Target, the plasmid stabilization system protein ParE from Bacteroidota: MKTYLSELAESQLLDLLDYLIYKWGVKVRDNFLTKLDLKIKQISKHPYSCPESKEFGNLFKCVVTKQTTFFYRVDKEQEEIEIITVFDTRRDPENRNLVE

Starting binder, a nanobody: DVQLVESGGGSVQAGGSLRLSCAASGKTYNVYTMGWFRQAPGKEREGVAAGRKFRRSTYYADSVKGRFTVSLDNAENTVYLQMNSLKPEDTALYYCAAGGIFGGDGYSPEGMDYWGQGTQVTVSS

The two are predicted to dock like this:
């Protein structure tokens, strides 16, 4: 299936990548992108391979790292996956309604 | 380091169709925008069509709208250009190009970090 980012998820991802470079350097950013790419390839081939989210109805929850999780929906009719949000606990305390 | 490999060019009569493809390899997580440019002899290189790796939005030059369709396969890091209703003025060397996350808007040559070798498209009357 084709995988897309929502506007929100794209913004969250770009902000996260900038933060990782600033705080930890290019190597940490590249390692994160490698893991993200593997997860996107996984769900593109196996759309239901991540567990259903209890937090958000009709979404699936995919863990990329200990700190980063994304949520996605599957559109069977269009054969598309949309990543709705990306959360990272290191970057934005305001988006953590989650003391975690 | 990203490498771009184009295929699908060739010769066709006016009104015909061709499909170009371009696969990215290497550090493909640095690839965000992919698209097609073309250059006819004696002319400047111009943007044809482009898309963003994980976005549905696409760009088309006015001269190709309605005839050309760009699409991206995000999982395979491949961009396609379906060219229908081809005209002799579409004759050019077609380049695949890719830009990173920080490479700009991705619709101008200046915003592209990586370029293919080009594939010739020739449309005869």
């Amino acid at each position: 299936m084709k995988t897309y980012l929502s506007e929100l998820a794209e913004s969250q991802l770009l902000d996260l990548l900038d933060y990782l470079i600033y705080k930890w350097g290019v190597k940490v950013r590249d390692n994160f992108l490698t893991k993200l790419d593997l997860k996107i390839k996984q769900i593109s081939k196996h759309p239901y391979s991540c567990p259903e989210s209890k937090e958000f109805g009709n979404l699936f929850k995919c863990v990329v790292t200990k700190q980063t999780t994304f949520f996605y929906r599957v559109d069977k009719e269009q054969e598309e996956i949309e990543i709705i949000t990306v959360f990272d606990t290191r970057r934005d305390p305001e988006n953590r309604n989650l003391v975690e | 380091d990203v490498q771009l490999v184009e295929s699908g060019g060739g010769s066709v009569q006016a009104g015909g169709s061709l499909r170009l493809s371009c696969a990215a390899s290497g550090k493909t997580y640095n690839v965000y925008t992919m698209g097609w440019f073309r250059q006819a002899p004696g002319k400047e290189r111009e943007g044809v069509a482009a898309g963003r790796k994980f976005r549905r939005s696409t760009y088309y030059a006015d001269s190709v709208k309605g005839r050309f369709t760009v699409s991206l396969d995000n999982a395979e890091n491949t961009v396609y250009l379906q060219m229908n209703s081809l005209k002799p003025e579409d004759t050019a060397l077609y380049y695949c190009a890719a830009g990173g996350i920080f490479g700009g808007d991705g619709y101008s040559p200046e915003g592209m970090d990586y370029w293919g070798q080009g594939t010739q498209v020739t449309v005869s009357s």

The site spans helical target residues from E7 to D18 and from D30 to I40, along with strand residues T3, Y4, L5 and E80 and loop residue S6. Numbering is sequential along each chain, not by an antibody scheme, and every substitution is in the binder. All structures, and all verdicts on binding, come from computation rather than measurement.

In CDR2, the binder's F54 rests against target Y4, L5 and I40 and makes a backbone hydrogen bond with L5. Does F54W raise predicted binding?

Result: It does. W54 keeps that bond and the packing on L5 and I40, while binder K53 gains a salt bridge to target D37. The larger ring probably fills this hydrophobic patch better. This mutant becomes the running best.

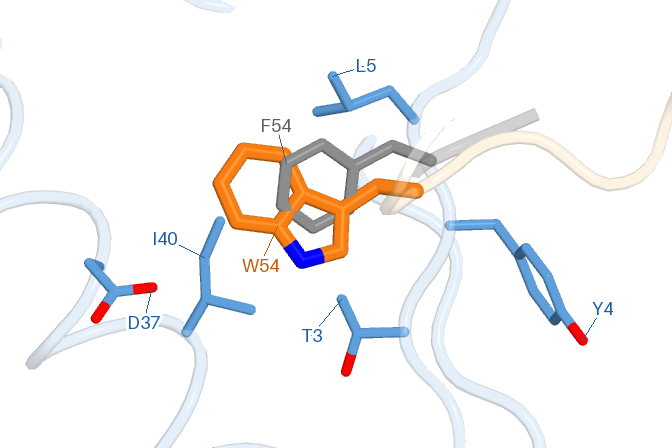
F54W beside target Y4, L5 and I40, with the old side chain gray, the new one orange and target residues blue. The close-ups each come from a single predicted structure, whose polar contacts are dashed; the text goes by what most predictions agree on, which may be fewer bonds.

In CDR3, F102 lies against target L17, and G111 has no steady contact. Is modelled binding tighter, looser or the same with F102R/G111V?

Result: Much tighter. R102 only grazes target L14, and V111 makes no lasting contact, so the contacts do not explain the gain and neither substitution can take the credit alone. Both are carried forward.

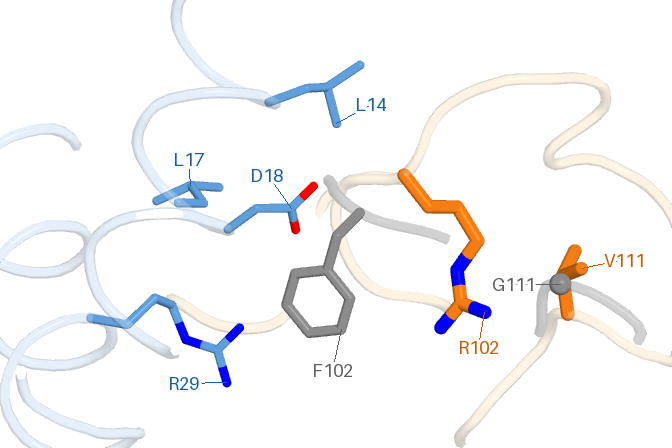
F102R/G111V with target L14, L17, D18 and R29.

In CDR1, Y32 hydrogen-bonds to target E10. Does the Y32L mutant gain or lose predicted affinity?

Result: It loses a great deal. L32 just brushes target L14, and binder R55 and I101 lose their packing on target L5 and L13, respectively. Leucine cannot make the hydrogen bond and may also support its neighbors less well. The running best stands.

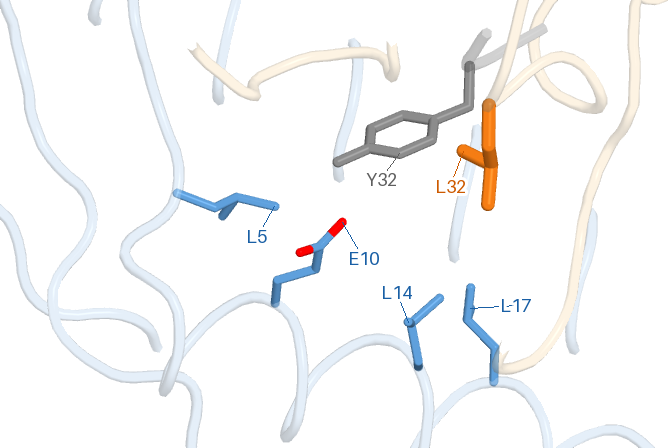
Y32L with target L5, E10, L14 and L17.

Y32L/G100T replaces the same E10 partner along with a CDR3 glycine that has no steady contact. Is it true or false that this strengthens computed binding?

Result: False; binding gets much weaker. T100 finds no partner, and although W54 picks up target L13, I101 loses both L13 and L14. Y32L is probably enough to account for the drop.

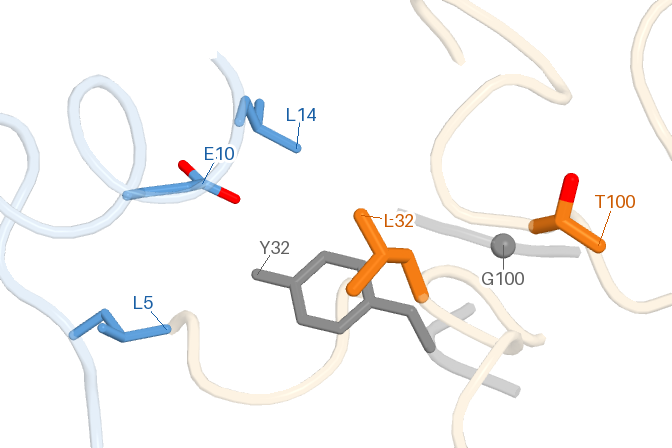
Y32L/G100T with target L5, E10 and L14.

CDR1's other tyrosine, Y29, lies across target D30, L33 and T34. Is predicted binding lower or higher after Y29A/Y32L, which also removes Y32's bond to E10?

Result: Lower. Both new side chains touch the target only lightly. Binder K27 gains a salt bridge to target D30, which may soften the loss of Y32, but the mutant is not kept.

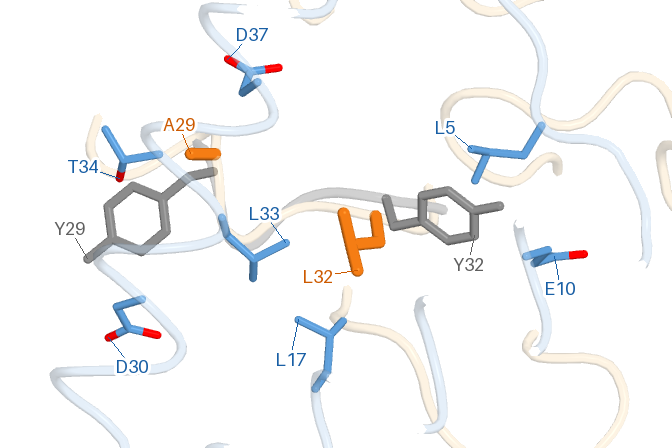
Y29A/Y32L with target E10, D30, L33 and T34.

R55 in CDR2 packs against target L5, E7 and E10 and forms a salt bridge with E10. Does Y29A/R55G, which also removes the ring lying on D30, L33 and T34, raise modelled binding?

Result: It doesn't; binding is flat. A29 sits against target L33, T34 and D37, while G55 skims Y4. K27 pairs with target D30, though binder R56 comes near the like-charged target R73. R55 appears dispensable, at least in this combination. The running best is unchanged.

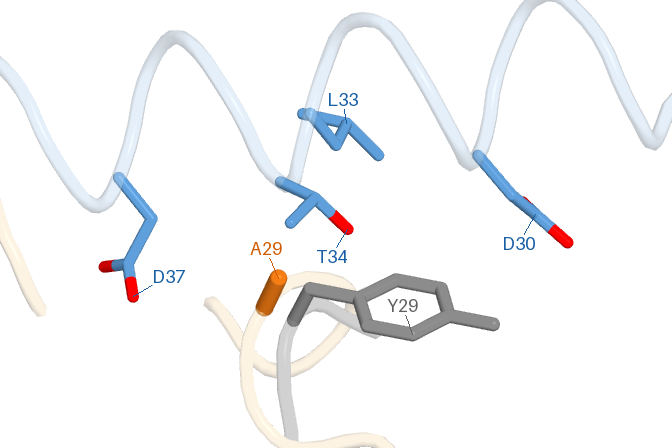
The Y29A substitution with target D30, L33, T34 and D37.

Y29K puts a positive charge in place of the ring on target D30, L33 and T34. Is binding expected to be tighter, looser or the same?

Result: Looser, so it is dropped. K29 covers the same residues but forms no salt bridge to D30. Binder K53 loses its own bridge to target D37, perhaps because the added charge disturbs it.

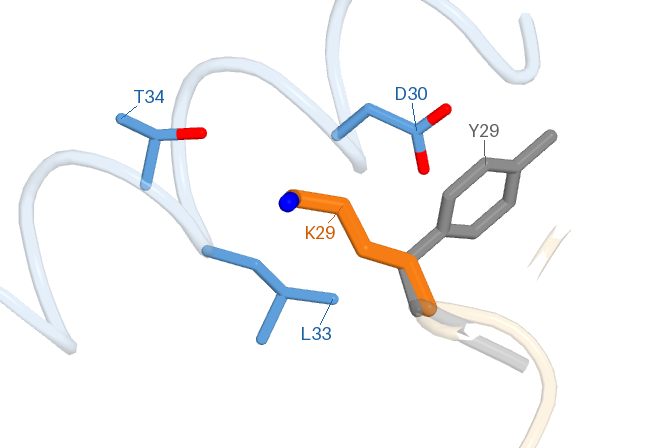
Y29K with target D30, L33 and T34, the old binder laid onto the new pose.

Y32L/S108R changes the tyrosine bonded to target E10 and a CDR3 serine with no steady contact. Does this mutant gain or lose computed affinity?

Result: It loses heavily. Neither new residue holds a contact, and R55 comes off target L5. The missing tyrosine is again the likely cause.

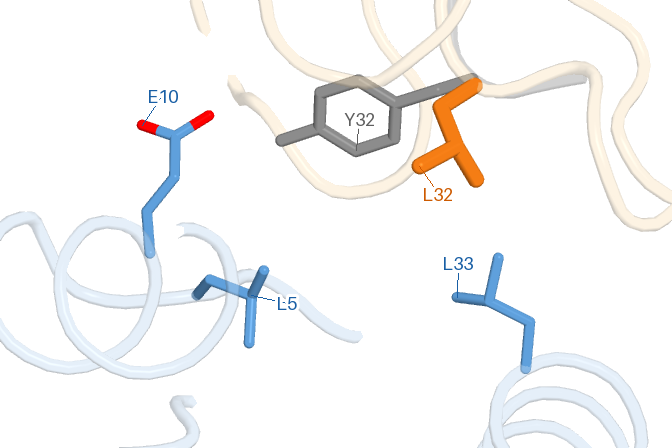
The Y32L substitution with target L5, E10 and L33.

In the running best, R102 only grazes target L14. Is it true or false that R102Q strengthens predicted binding?

Result: False; binding is essentially unchanged. Q102 packs against target L17 and hydrogen-bonds to D18 and R29, but losses elsewhere, including binder R52's salt bridge to E10, may cancel that. A positive charge seems unnecessary here, though R102 stays.

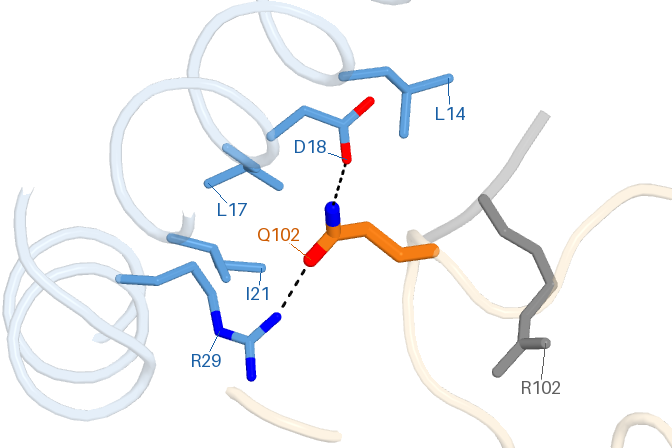
R102Q with target L14, L17, D18 and R29.

R55 forms a salt bridge with target E10, while its CDR2 neighbor R56 forms one with E80 and leans on Y4. Is modelled binding lower or higher after R55H/R56F?

Result: Far lower, and the mutant has no reliable placement on the target. Since R55G was tolerated alongside Y29A, losing R56, losing both charges or introducing two rings may be the cause.

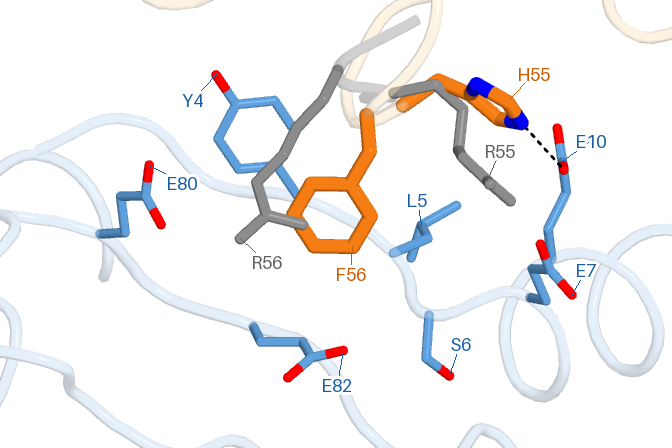
R55H/R56F with target Y4, E7, E10 and E80.

Also in CDR2, R52 and K53 form salt bridges with target E10 and D37, respectively. Does R52N/K53D raise predicted binding?

Result: It doesn't; it lowers it sharply, and no trustworthy bound structure emerges. Two positive charges disappear, and aspartate would probably repel D37, but the substitutions cannot be judged separately.

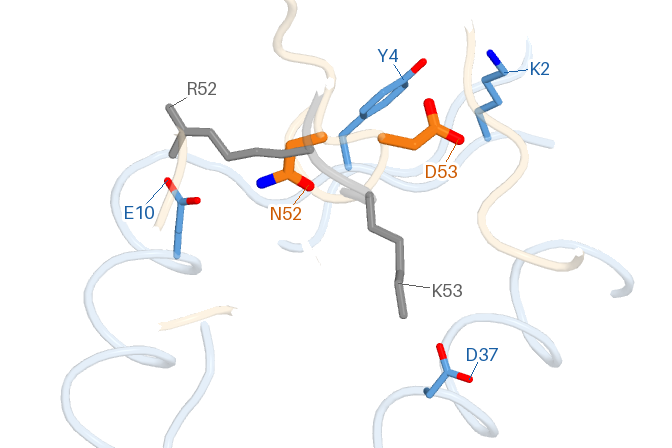
R52N/K53D with target E10 and D37, the mutant laid onto the earlier design's pose.

Y29S puts a small polar residue where tyrosine covers target D30, L33 and T34. Is computed binding tighter, looser or the same?

Result: About the same. S29 hydrogen-bonds to target T34 and touches D37, and binder N30 gains a hydrogen bond to target D30. These may make up for the ring, but the running best keeps Y29.

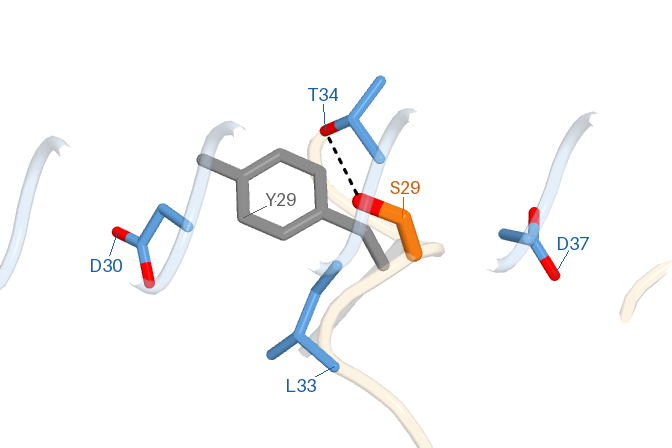
Y29S with target D30, L33, T34 and D37.

Y29D/Y32K puts charges in place of both CDR1 tyrosines, one lying on target D30, L33 and T34 and the other bonded to E10. Does this mutant gain or lose predicted affinity?

Result: It loses much of it. D29 holds no contact, possibly repelled by target D30 and D37. K32 lies against L33 instead of pairing with E10. Either substitution could be responsible.

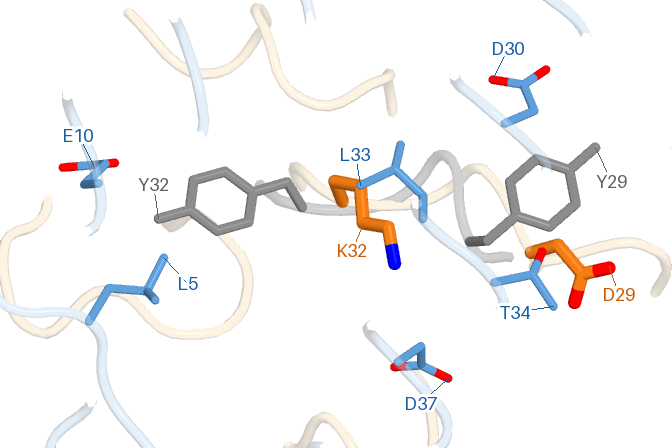
Y29D/Y32K with target E10, D30, L33 and D37.

Y32F keeps the ring but removes the hydroxyl from the residue bonded to target E10. Is it true or false that this strengthens modelled binding?

Result: False; binding gets weaker, though less so than with Y32L alone. F32 settles against target L33, and R55 loses L5. The comparison suggests that both hydroxyl and ring contribute, and Y32 stays.

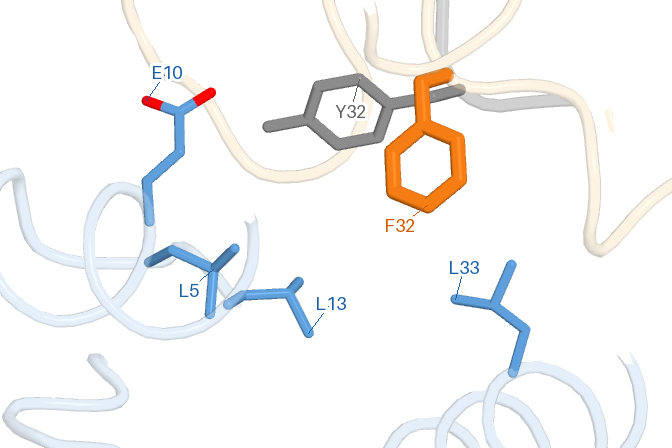
Y32F with target L5, E10, L13 and L33.

N30 in CDR1 lightly touches target D30 and L33, and Y107 in CDR3 has no steady contact. Is predicted binding lower or higher after N30I/Y107H?

Result: Higher. I30 touches just as lightly and H107 makes no lasting contact, but Y32 now packs against target L5 and E10, and I101 against E10. The benefit may be indirect, through better-seated loops, and cannot be assigned to either substitution. This mutant becomes the running best.

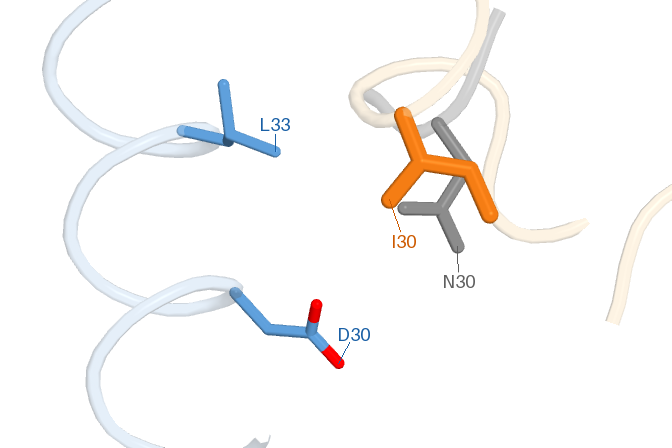
The N30I substitution with target D30 and L33.

In this new background, Y29 still covers target D30, L33 and T34. Does Y29A alone raise computed binding?

Result: It doesn't; binding is flat. A29 meets target T34 and D37, while binder K27 and I30 engage target D30, apparently compensating for the ring. Y29 is retained.

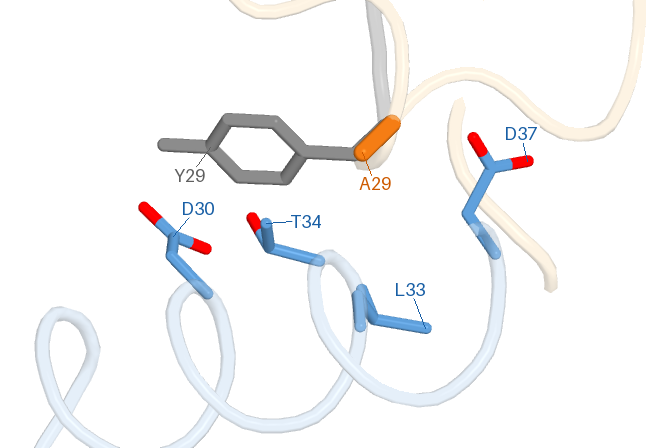
Y29A with target D30, L33, T34 and D37.

I30 brushes target D30 and L33, while R56 leans on Y4 and pairs with E80. Is predicted binding tighter, looser or the same with I30V/R56K?

Result: About the same, so the running best holds. V30 and K56 reproduce the old contacts, suggesting that lysine's charge serves E80 as well as arginine's.

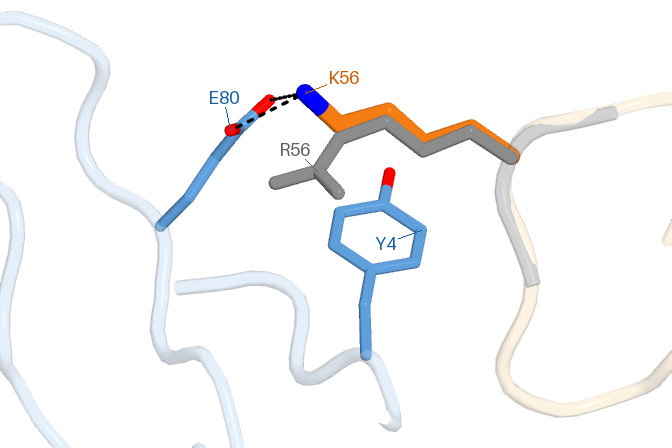
The R56K substitution with target Y4 and E80.

The overall best carries N30I/F54W/F102R/Y107H/G111V. It is predicted to bind far better than the starting nanobody, with a confidently modelled interface.

Its sequence: DVQLVESGGGSVQAGGSLRLSCAASGKTYIVYTMGWFRQAPGKEREGVAAGRKWRRSTYYADSVKGRFTVSLDNAENTVYLQMNSLKPEDTALYYCAAGGIRGGDGHSPEVMDYWGQGTQVTVSS

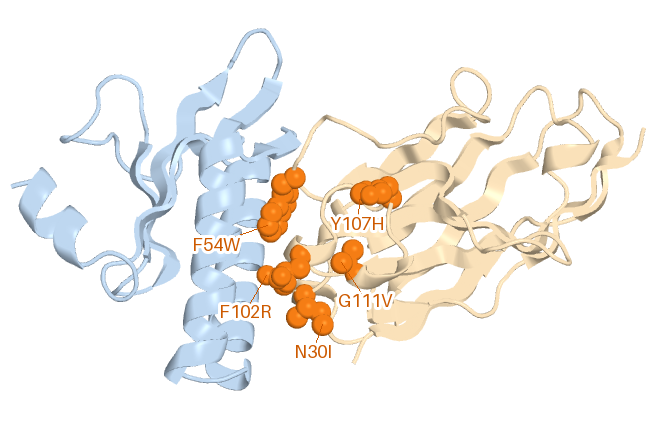
The whole final complex, with the target pale blue, the binder pale orange and side chains that differ from the start as orange spheres.

What does this target want from a binder? The predictions favor tyrosine at binder position 32, hydrogen-bonded to target E10, and tryptophan at 54, packed against L5, L36 and I40 with a backbone bond to L5. They favor a positively charged CDR2, where R52 and R55 meet target E10, K53 meets D37, and arginine or lysine at 56 meets E80. Of these, R55 appears the one that can be spared.

In CDR3, the nonpolar I101 lies against target E10, L13 and L14. R102 pairs with D18 in the final model, though glutamine did about as well earlier. Position 29 accepts tyrosine, alanine or serine. V111 and the I30/H107 pair arrived with predicted gains, but their individual roles are unresolved.

The predictions argue against replacing Y32, even with phenylalanine, against lysine and probably aspartate at 29, and against stripping pairs of positive charges from CDR2.